Designing a minibinder against a YgiT-family protein

The target was a putative zinc finger/helix-turn-helix protein of the YgiT family, from Halomonadaceae.

Target sequence: MGHCKLCGSHEIQQYTEVEPVKYKETVLQVPMEYSVCAECEREFVATEQIRRNDAAVRDAKRAQDGLLTGSDIVRLRSELKLNQEVAALLFGGGRNAFSKYERGEVTQSASMDRLLRLCYRHPELVEDLKALSHRSCAFRMRVIGHQVSGGSGDTESWETHPPDAGDAVDSSDFSHYRVKTLVVEELQYG

Starting binder: MSRSERFEKSFMRSIAALARAGVSEERLQRLVDAYKAYEEAPEGDAELRSAIYREVERLLDEASQ

Predicted structure:
């Protein structure tokens, strides 16, 4: 938690209070964190608390919709020892799906939600899922001659042989420009 | 007293403290304006309110330098 930005004290007390959050036609009760400086009594929300509060709101909204929350999905993935990329391959949904589910940017389908719940209860089903993913990938490669992974519009390749392997076009040169545009659009998304 | 009222009171004390420390009126006004935007943001838009609060904290950090 660092220190009080106003007075420099490291004596910071952390609290949690339930706050009402409007969502659709209802009001959610969400536990929200904040801090109080013991020296100057400043009340504030630290950077990491802001991040956790944002996640708590997204989780509450998903729970209201009857789906696994982003934190549930993080926990499930961690307990199955899968990173986001492998989870996307096994469960489907595209390369960035799990990052988006976990942040609340995209709601997983009811079918996806049920599959995740089954694998959480029965972790051994992950091996069955791996077998299905391998078989599906092999089938698609034989029929269309392409690798299925990353085949959404976010990647440039549809085939197992990269169309231009080692295409070194460095898109990072545009990152600062695009990040600012995305932030503005996210604020308007509201 | 509600948490919202405590936070507003705490914020105004911070403004007073920064003023006593010699922070320019321009910087103080930017900070006050940001906090007003935070309070006036629609209650149903928690993501917008959070984004504005990040700006309040950024401005406070800047003013405290």
């Amino acid at each position: 938690m660092g220190h009080c930005k106003l007075c420099g004290s490291h004596e910071i007390q952390q609290y949690t209070e339930v706050e009402p959050v409007k969502y659709k036609e209802t009001v959610l009760q969400v536990p929200m964190e904040y801090s109080v400086c013991a020296e100057c009594e400043r009340e504030f929300v630290a950077t990491e608390q802001i991040r956790r509060n944002d996640a708590a709101v997204r989780d509450a909204k998903r729970a209201q919709d009857g789906l696994l929350t982003g934190s549930d999905i993080v926990r499930l993935r961690s307990e199955l020892k899968l990173n986001q990329e492998v989870a996307a391959l096994l469960f489907g949904g595209g390369r960035n799906a799990f990052s988006k589910y976990e942040r609340g940017e995209v709601t997983q389908s009811a079918s996806m939600d049920r599959l995740l719940r089954l694998c959480y209860r029965h972790p051994e089903l992950v091996e069955d899922l791996k077998a299905l993913s391998h078989r599906s990938c092999a089938f698609r490669m034989r029929v269309i001659g392409h690798q299925v992974s990353g085949g959404s519009g976010d990647t440039e390749s549809w085939e197992t042989h990269p169309p231009d392997a080692g295409d070194a076009v460095d898109s990072s040169d545009f990152s600062h420009y695009r990040v600012k545009t995305l932030v503005v659009e996210e604020l308007q998304y509201g | 007293m509600s948490r919202s009222e405590r936070f507003e009171k705490s914020f105004m004390r911070s403004i007073a403290a920064l003023a006593r420390a010699g922070v320019s009126e321009e910087r103080l006004q930017r900070l006050v304006d940001a906090y007003k935007a935070y309070e006036e943001a629609p209650e149903g838009d928690a993501e917008l309110r959070s984004a504005i609060y990040r700006e309040v904290e950024r401005l406070l950090d800047e003013a405290s330098q």

All structures and binding outcomes here were computed, and none was tested by experiment.

1. With the starting binder as the template, the first variant was R3Q/F7M, both in helix 1. R3 had formed a salt bridge with target E19 and touched E17 and Y34, while F7 lay against target Y34, E43, F44 and V45. Predicted affinity was about the same, so the template stayed. The binder docked differently, with Q3 hydrogen-bonding to target E19, N53 and D54 and M7 meeting V45 and I50. These contacts may have offset those lost.

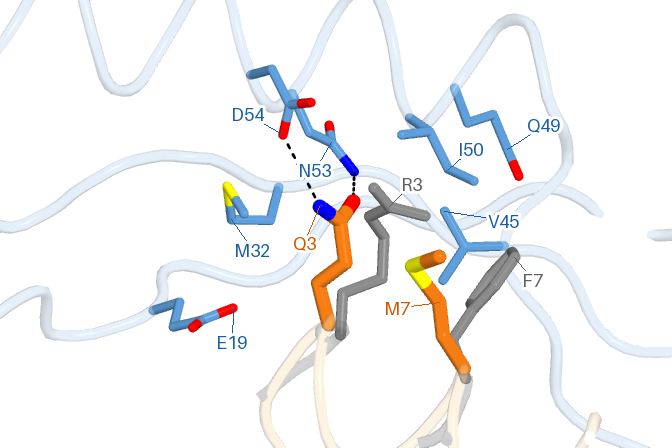
R3Q/F7M near target E19, V45, I50, N53 and D54, with the old binder superposed on the new pose (old side chains gray, new ones orange, target residues blue). Each close-up shows one of several predicted models, with close polar atoms joined by dashes; the discussion ignores those that don't recur across predictions.

2. E57V replaced a helix 3 glutamate that formed a salt bridge with target R42. Predicted affinity fell, and the change was dropped. No reliable binding position emerged. Valine is short, uncharged and less suited to helices, so losing the charge pair was a plausible cause.

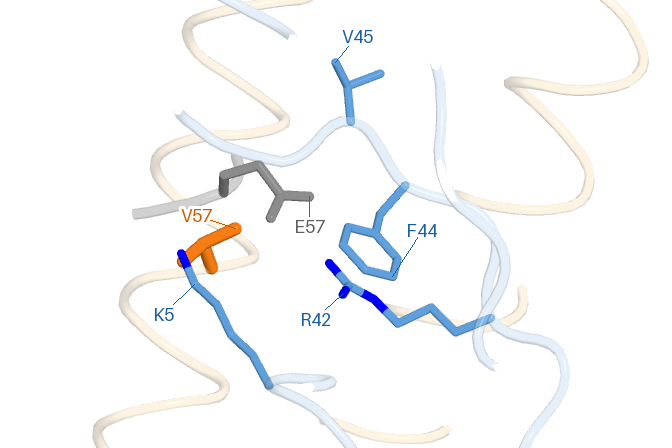
E57V laid onto the template's pose, beside target K5, R42, F44 and V45.

3. L60R changed a helix 3 leucine that rested against target R42. This variant had lower predicted affinity and was set aside. Its placement was uncertain, but a positive charge near target R42 and K5 could have been repelled.

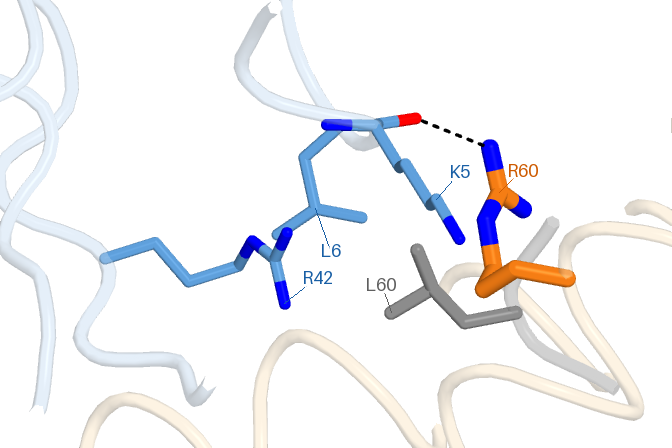
L60R with target K5, L6 and R42.

4. In S10H/G44L, the helix 1 serine had hydrogen-bonded to the backbone of target E43, and the loop glycine had grazed target K22. Predicted affinity hardly moved, leaving the template in place. H10 lay against target R42 and E43, while L44 reached P20, K22 and V27. The binder shifted and its F7 lost much of its packing, which perhaps cancelled the gains.

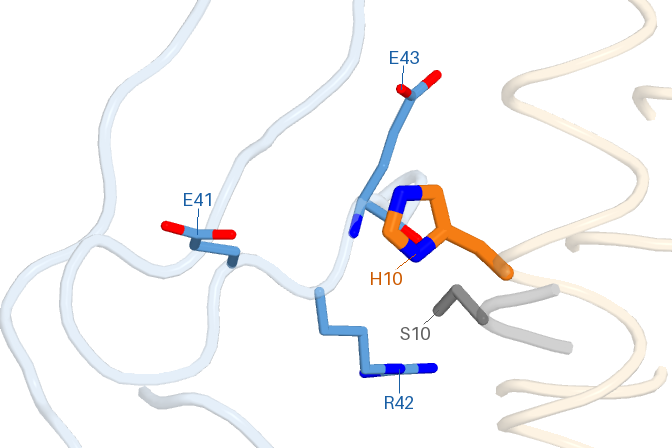
S10H near target E41, R42 and E43, with the old binder superposed on the new pose.

5. R3Y/A17Y/L60D altered the arginine paired with target E19, a helix 1 alanine just reaching target L6, and the leucine against target R42. The outcome was lower predicted affinity, and none was kept. The complex could not be modelled with confidence. Lost charge pairing, crowding and lost nonpolar contact were all possible causes.

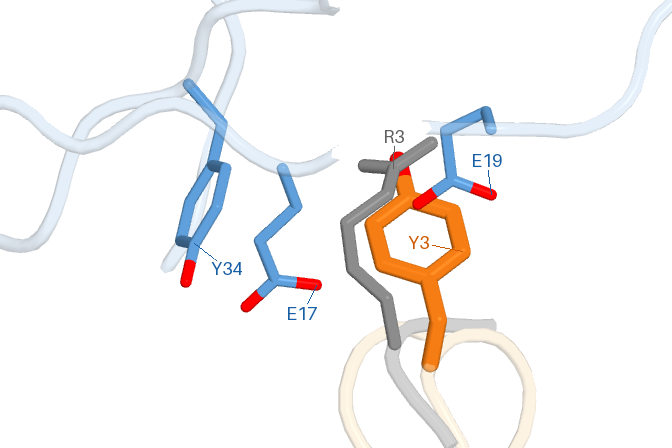
R3Y laid onto the template's pose, beside target E17, E19 and Y34.

6. F7Q/E26D replaced the phenylalanine against target Y34, E43, F44 and V45, along with a helix 2 glutamate that had no lasting target contact. Predicted affinity was higher, and this variant became the template. Q7 hydrogen-bonded to target E43, and a shift gave binder R3 additional salt bridges with target E17 and E43. A polar residue may have suited this acidic patch, although a contribution from D26, still away from the target, could not be excluded.

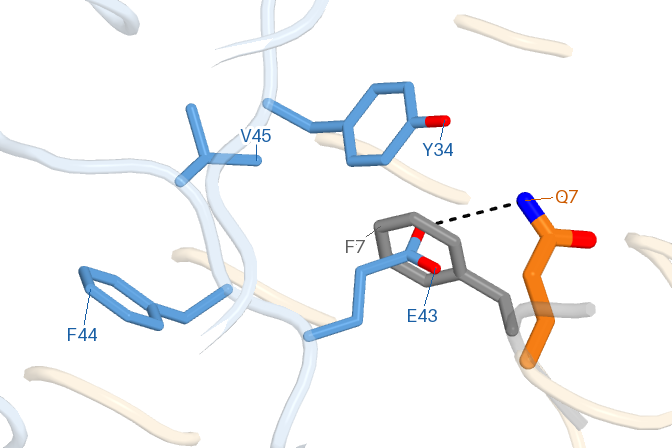
F7Q with target Y34, E43, F44 and V45.

7. Q7R/D45L changed the glutamine bonded to target E43 and a loop aspartate that brushed target P20. Predicted affinity was essentially unchanged, and the template was retained. R7 formed salt bridges with target E19 and E43, and L45 met target L187. Binder R49 lost its own bridge to target E43, so the new arginine may simply have traded one pairing for another.

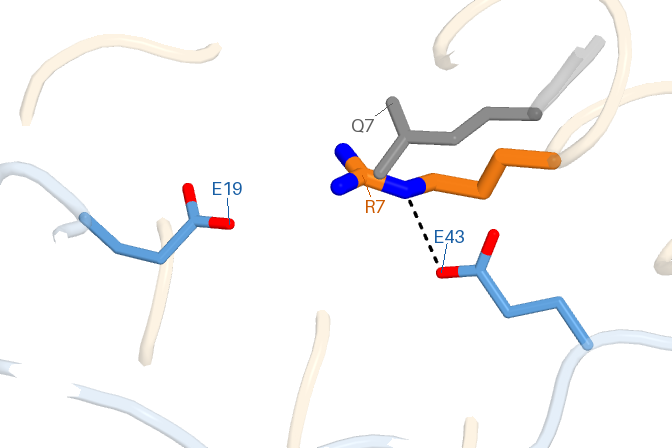
Q7R with target E19 and E43.

8. R3F removed the arginine that paired with target E17, E19 and E43 and lay against Y34. Predicted affinity was lower, so R3 stayed. F3 only skimmed the target, and binder Q7 lost its hydrogen bond. This single change suggested that, in this pose, an aromatic ring could not replace a positive charge among the glutamates.

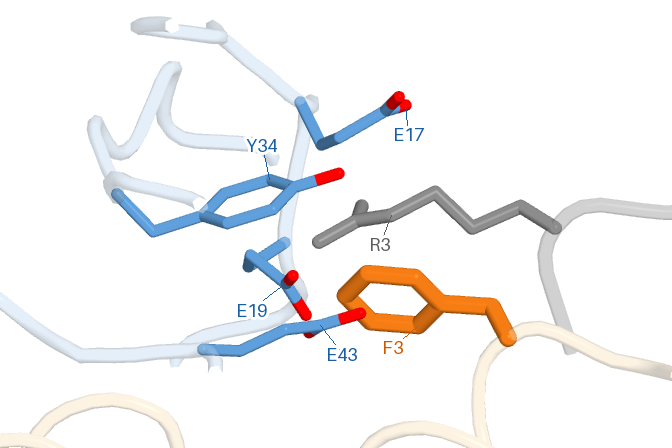
R3F with target E17, E19, Y34 and E43.

9. Next came S14E/E47D/E57M. S14, in helix 1, had lightly touched target L6 and R42. In helix 3, E47 had paired with target K61 and contacted V21 and V57, while E57 paired with target K5 and R42. Predicted affinity dropped sharply, and the variant was discarded. In a different pose, D47 paired with target R51, while E14 and M57 made only glancing contact. Losing the original salt bridges probably mattered, though no change was isolated.

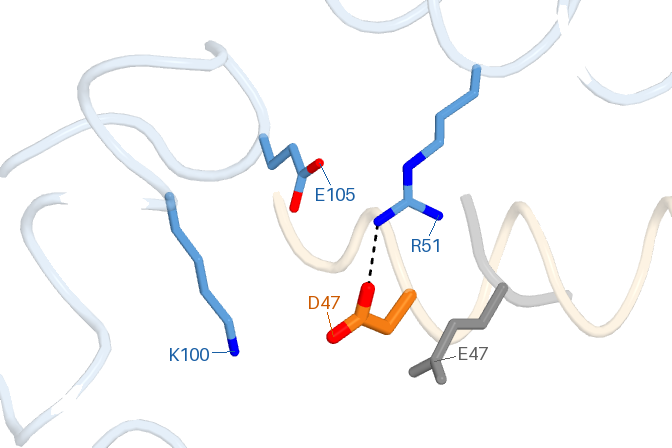
E47D near target R51, K100 and E105, with the old binder superposed on the new pose.

10. A34P/R54Q/L60E changed a helix 2 alanine away from the interface, a helix 3 arginine that paired with target D54 and lay along I50, and the leucine now against target K5 and L6. A much lower predicted affinity ruled it out. The binder docked elsewhere, with Q54 grazing target T47 and R51 and E60 touching K5. The lost salt bridge, the lost leucine or proline's disruption of a helix could each have contributed.

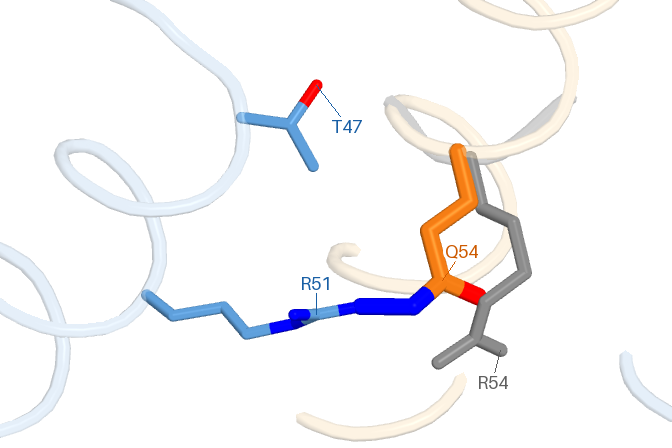
R54Q near target T47 and R51, with the old binder superposed on the new pose.

11. R13A shortened a helix 1 arginine that hydrogen-bonded to the backbone of target C40. Predicted affinity was far lower, and R13 remained. A13 made no lasting contact, and as the binder moved, its R3 lost the bridges to target E17 and E43. A long side chain here seemed to steady the helix against the target.

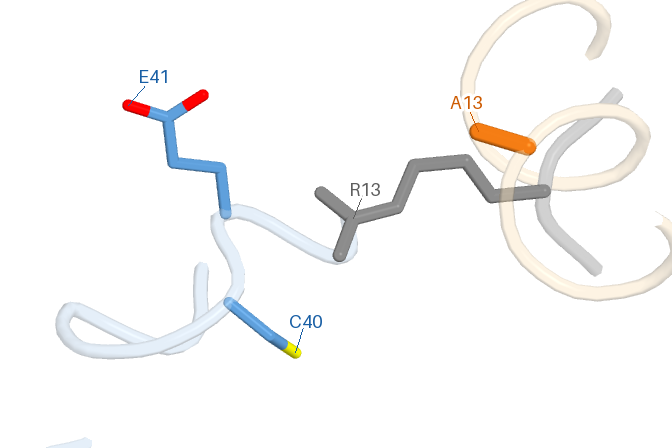
R13A with target C40 and E41.

12. S14W/D33W put tryptophan in place of the serine lightly touching target L6 and R42 and of a helix 2 aspartate with no steady contact. The variant matched the template in predicted affinity, roughly, and was not adopted. W14 covered target L6 and R42 and hydrogen-bonded to the E43 backbone, while W33 stayed clear. Several helix 3 contacts disappeared, possibly offsetting the added surface.

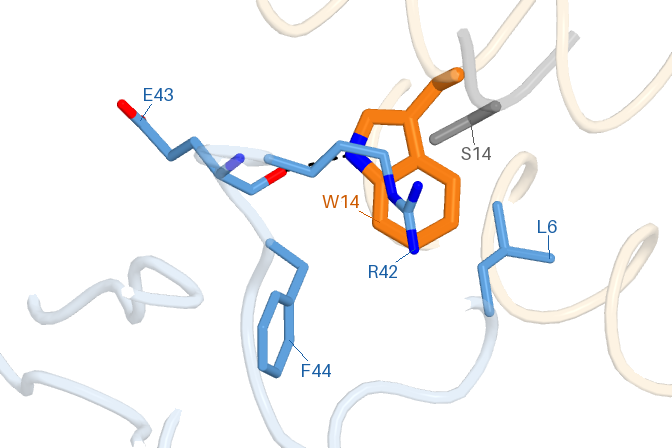
S14W with target L6, R42, E43 and F44.

13. Q7E/R13E replaced the binder residues hydrogen-bonded to target E43 and C40. Predicted affinity fell steeply, and neither change was kept. E13 did form a salt bridge with target R42, but E7 touched only V45, and binder R3 lost its bridges to target E17 and E43. A negative charge at position 7 probably fitted poorly beside the target's glutamates, though E13 may have shared responsibility.

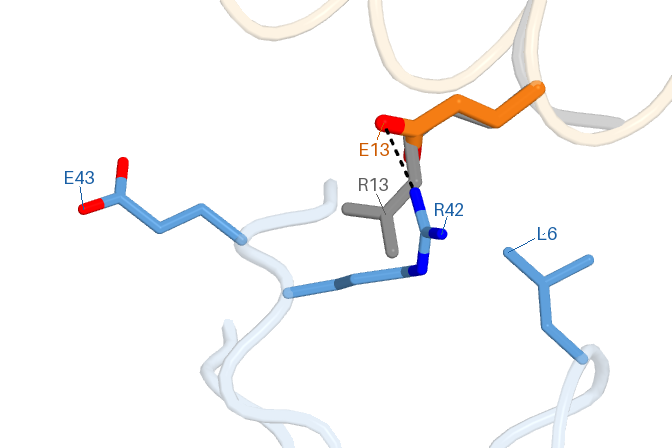
R13E near target L6, R42 and E43, with the old binder superposed on the new pose.

14. Y53D changed a helix 3 tyrosine that lay against target E43 and V45. Predicted affinity rose, making this the new template. D53 touched target V45 and I50 without forming a salt bridge. After a shift, binder R6 paired with target E43, S14 hydrogen-bonded to target R42, and A46 met target V21. Removing the bulky ring may have let the binder settle more favorably.

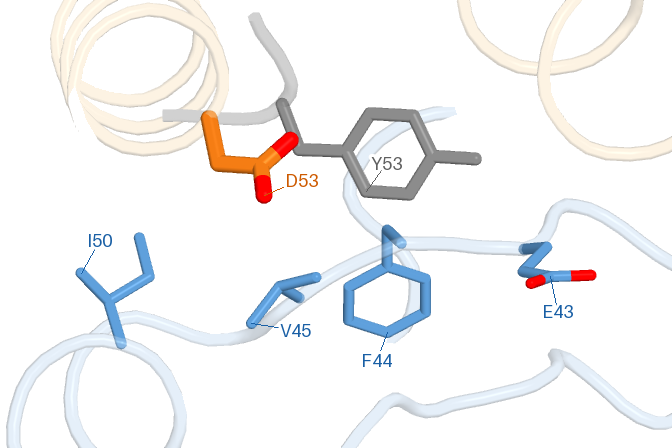
Y53D with target E43, F44, V45 and I50.

15. R3M/R13A/R30L removed the arginine paired with target E17 and E19, the one contacting target C40 and R42, and one in helix 2 away from the target. The result was far lower predicted affinity, so the template stood. No dependable pose was found. The loss was consistent with the earlier single changes at positions 3 and 13.

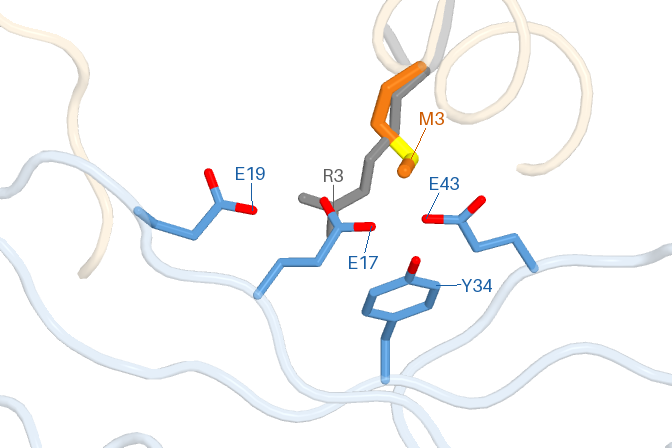
R3M laid onto the template's pose, beside target E17, E19, Y34 and E43.

16. S10G removed the serine side chain that touched target E43 and hydrogen-bonded to its backbone. Predicted affinity was much lower, and the variant was rejected. G10 scarcely reached target R42 and E43, and binder E43 and A46 lost contact with target V27 and V21, respectively. In this template, the lost bond or glycine's flexibility may have loosened the fit.

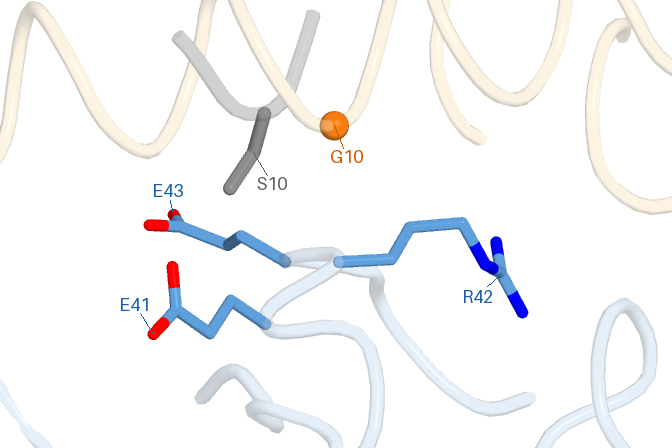
S10G with target E41, R42 and E43.

17. V56A trimmed a helix 3 valine that only brushed target R42. Predicted affinity declined greatly, so V56 stayed. A56 had no steady contact, and the binder shifted. So faint a contact did not explain the loss; the valine may have supported the binder's own fold.

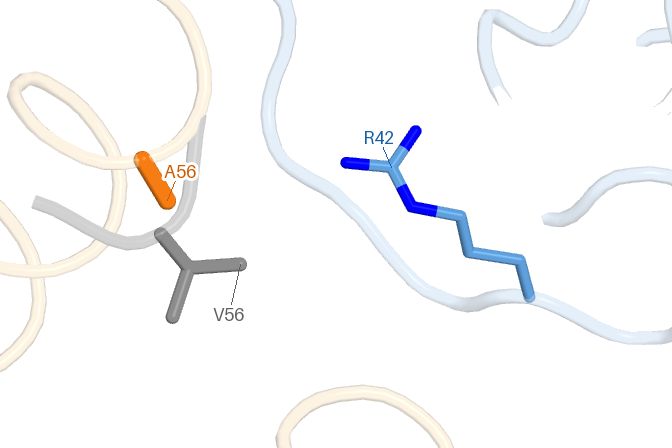
V56A with target R42.

18. S10G/R13M/E43Y changed the serine bonded to the target E43 backbone, the arginine contacting target C40 and R42, and a binder loop glutamate that paired with target K22 and touched V27. Predicted affinity was higher, and all three changes were kept. M13 nestled against target L6, C40 and R42, Y43 rested on target V27, and binder A17 gained contact with target L6, while G10 made little contact. Methionine kept arginine's reach without its charge, which may have suited the neighborhood of target L6 and R42. Since S10G alone had been harmful, the other changes apparently compensated for it or altered its effect, but their shares were unknown.

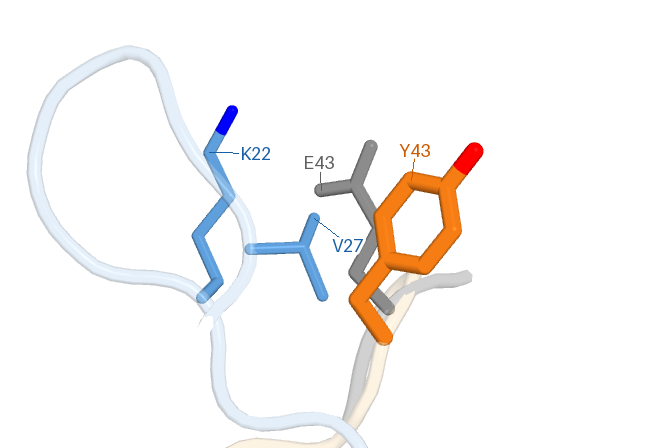
E43Y with target K22 and V27.

The best design was this last variant, carrying F7Q/S10G/R13M/E26D/E43Y/Y53D. Its interface was modelled with confidence, and its predicted affinity was far higher than that of the starting binder.

Final binder: MSRSERQEKGFMMSIAALARAGVSEDRLQRLVDAYKAYEEAPYGDAELRSAIDREVERLLDEASQ

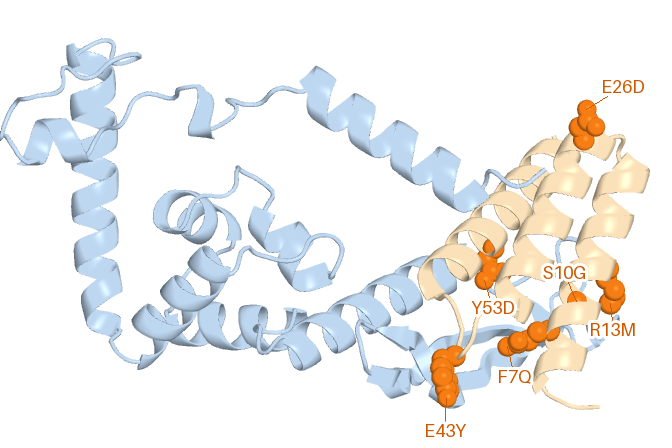
The final complex, with the target pale blue, the binder pale orange and the side chains that differ from the start shown as orange spheres.

The predictions favored a binder that matched the target's separate charged patches. On helix 1, R3 and R6 supplied positive charge to the acidic patch of target E17, E19 and E43, and a polar residue such as glutamine fitted position 7. On helix 3, binder E57 faced target K5 and R42, D61 faced target K5, E47 paired with target K61, and R54 paired with target D54. Of these helix 3 charges, only E57 was changed on its own.

Around those pairs, the predictions favored a long side chain such as methionine at binder position 13, and leucine at 60, both next to target L6. They also favored keeping V56 and using aspartate rather than tyrosine at 53. Binder A46 and Y43 covered target V21, V57 and V27, though the tyrosine's benefit was never isolated.

The changes to avoid, by the same predictions, were an aromatic residue at binder position 3, alanine at 13 or 56, loss of the acid at 57, arginine at 60, and glycine at 10 without accompanying changes. Acids at 7 and 13 together also fared badly. Extra bulk at 10, 14 or 44 added contacts but brought no net predicted gain in the combinations tried.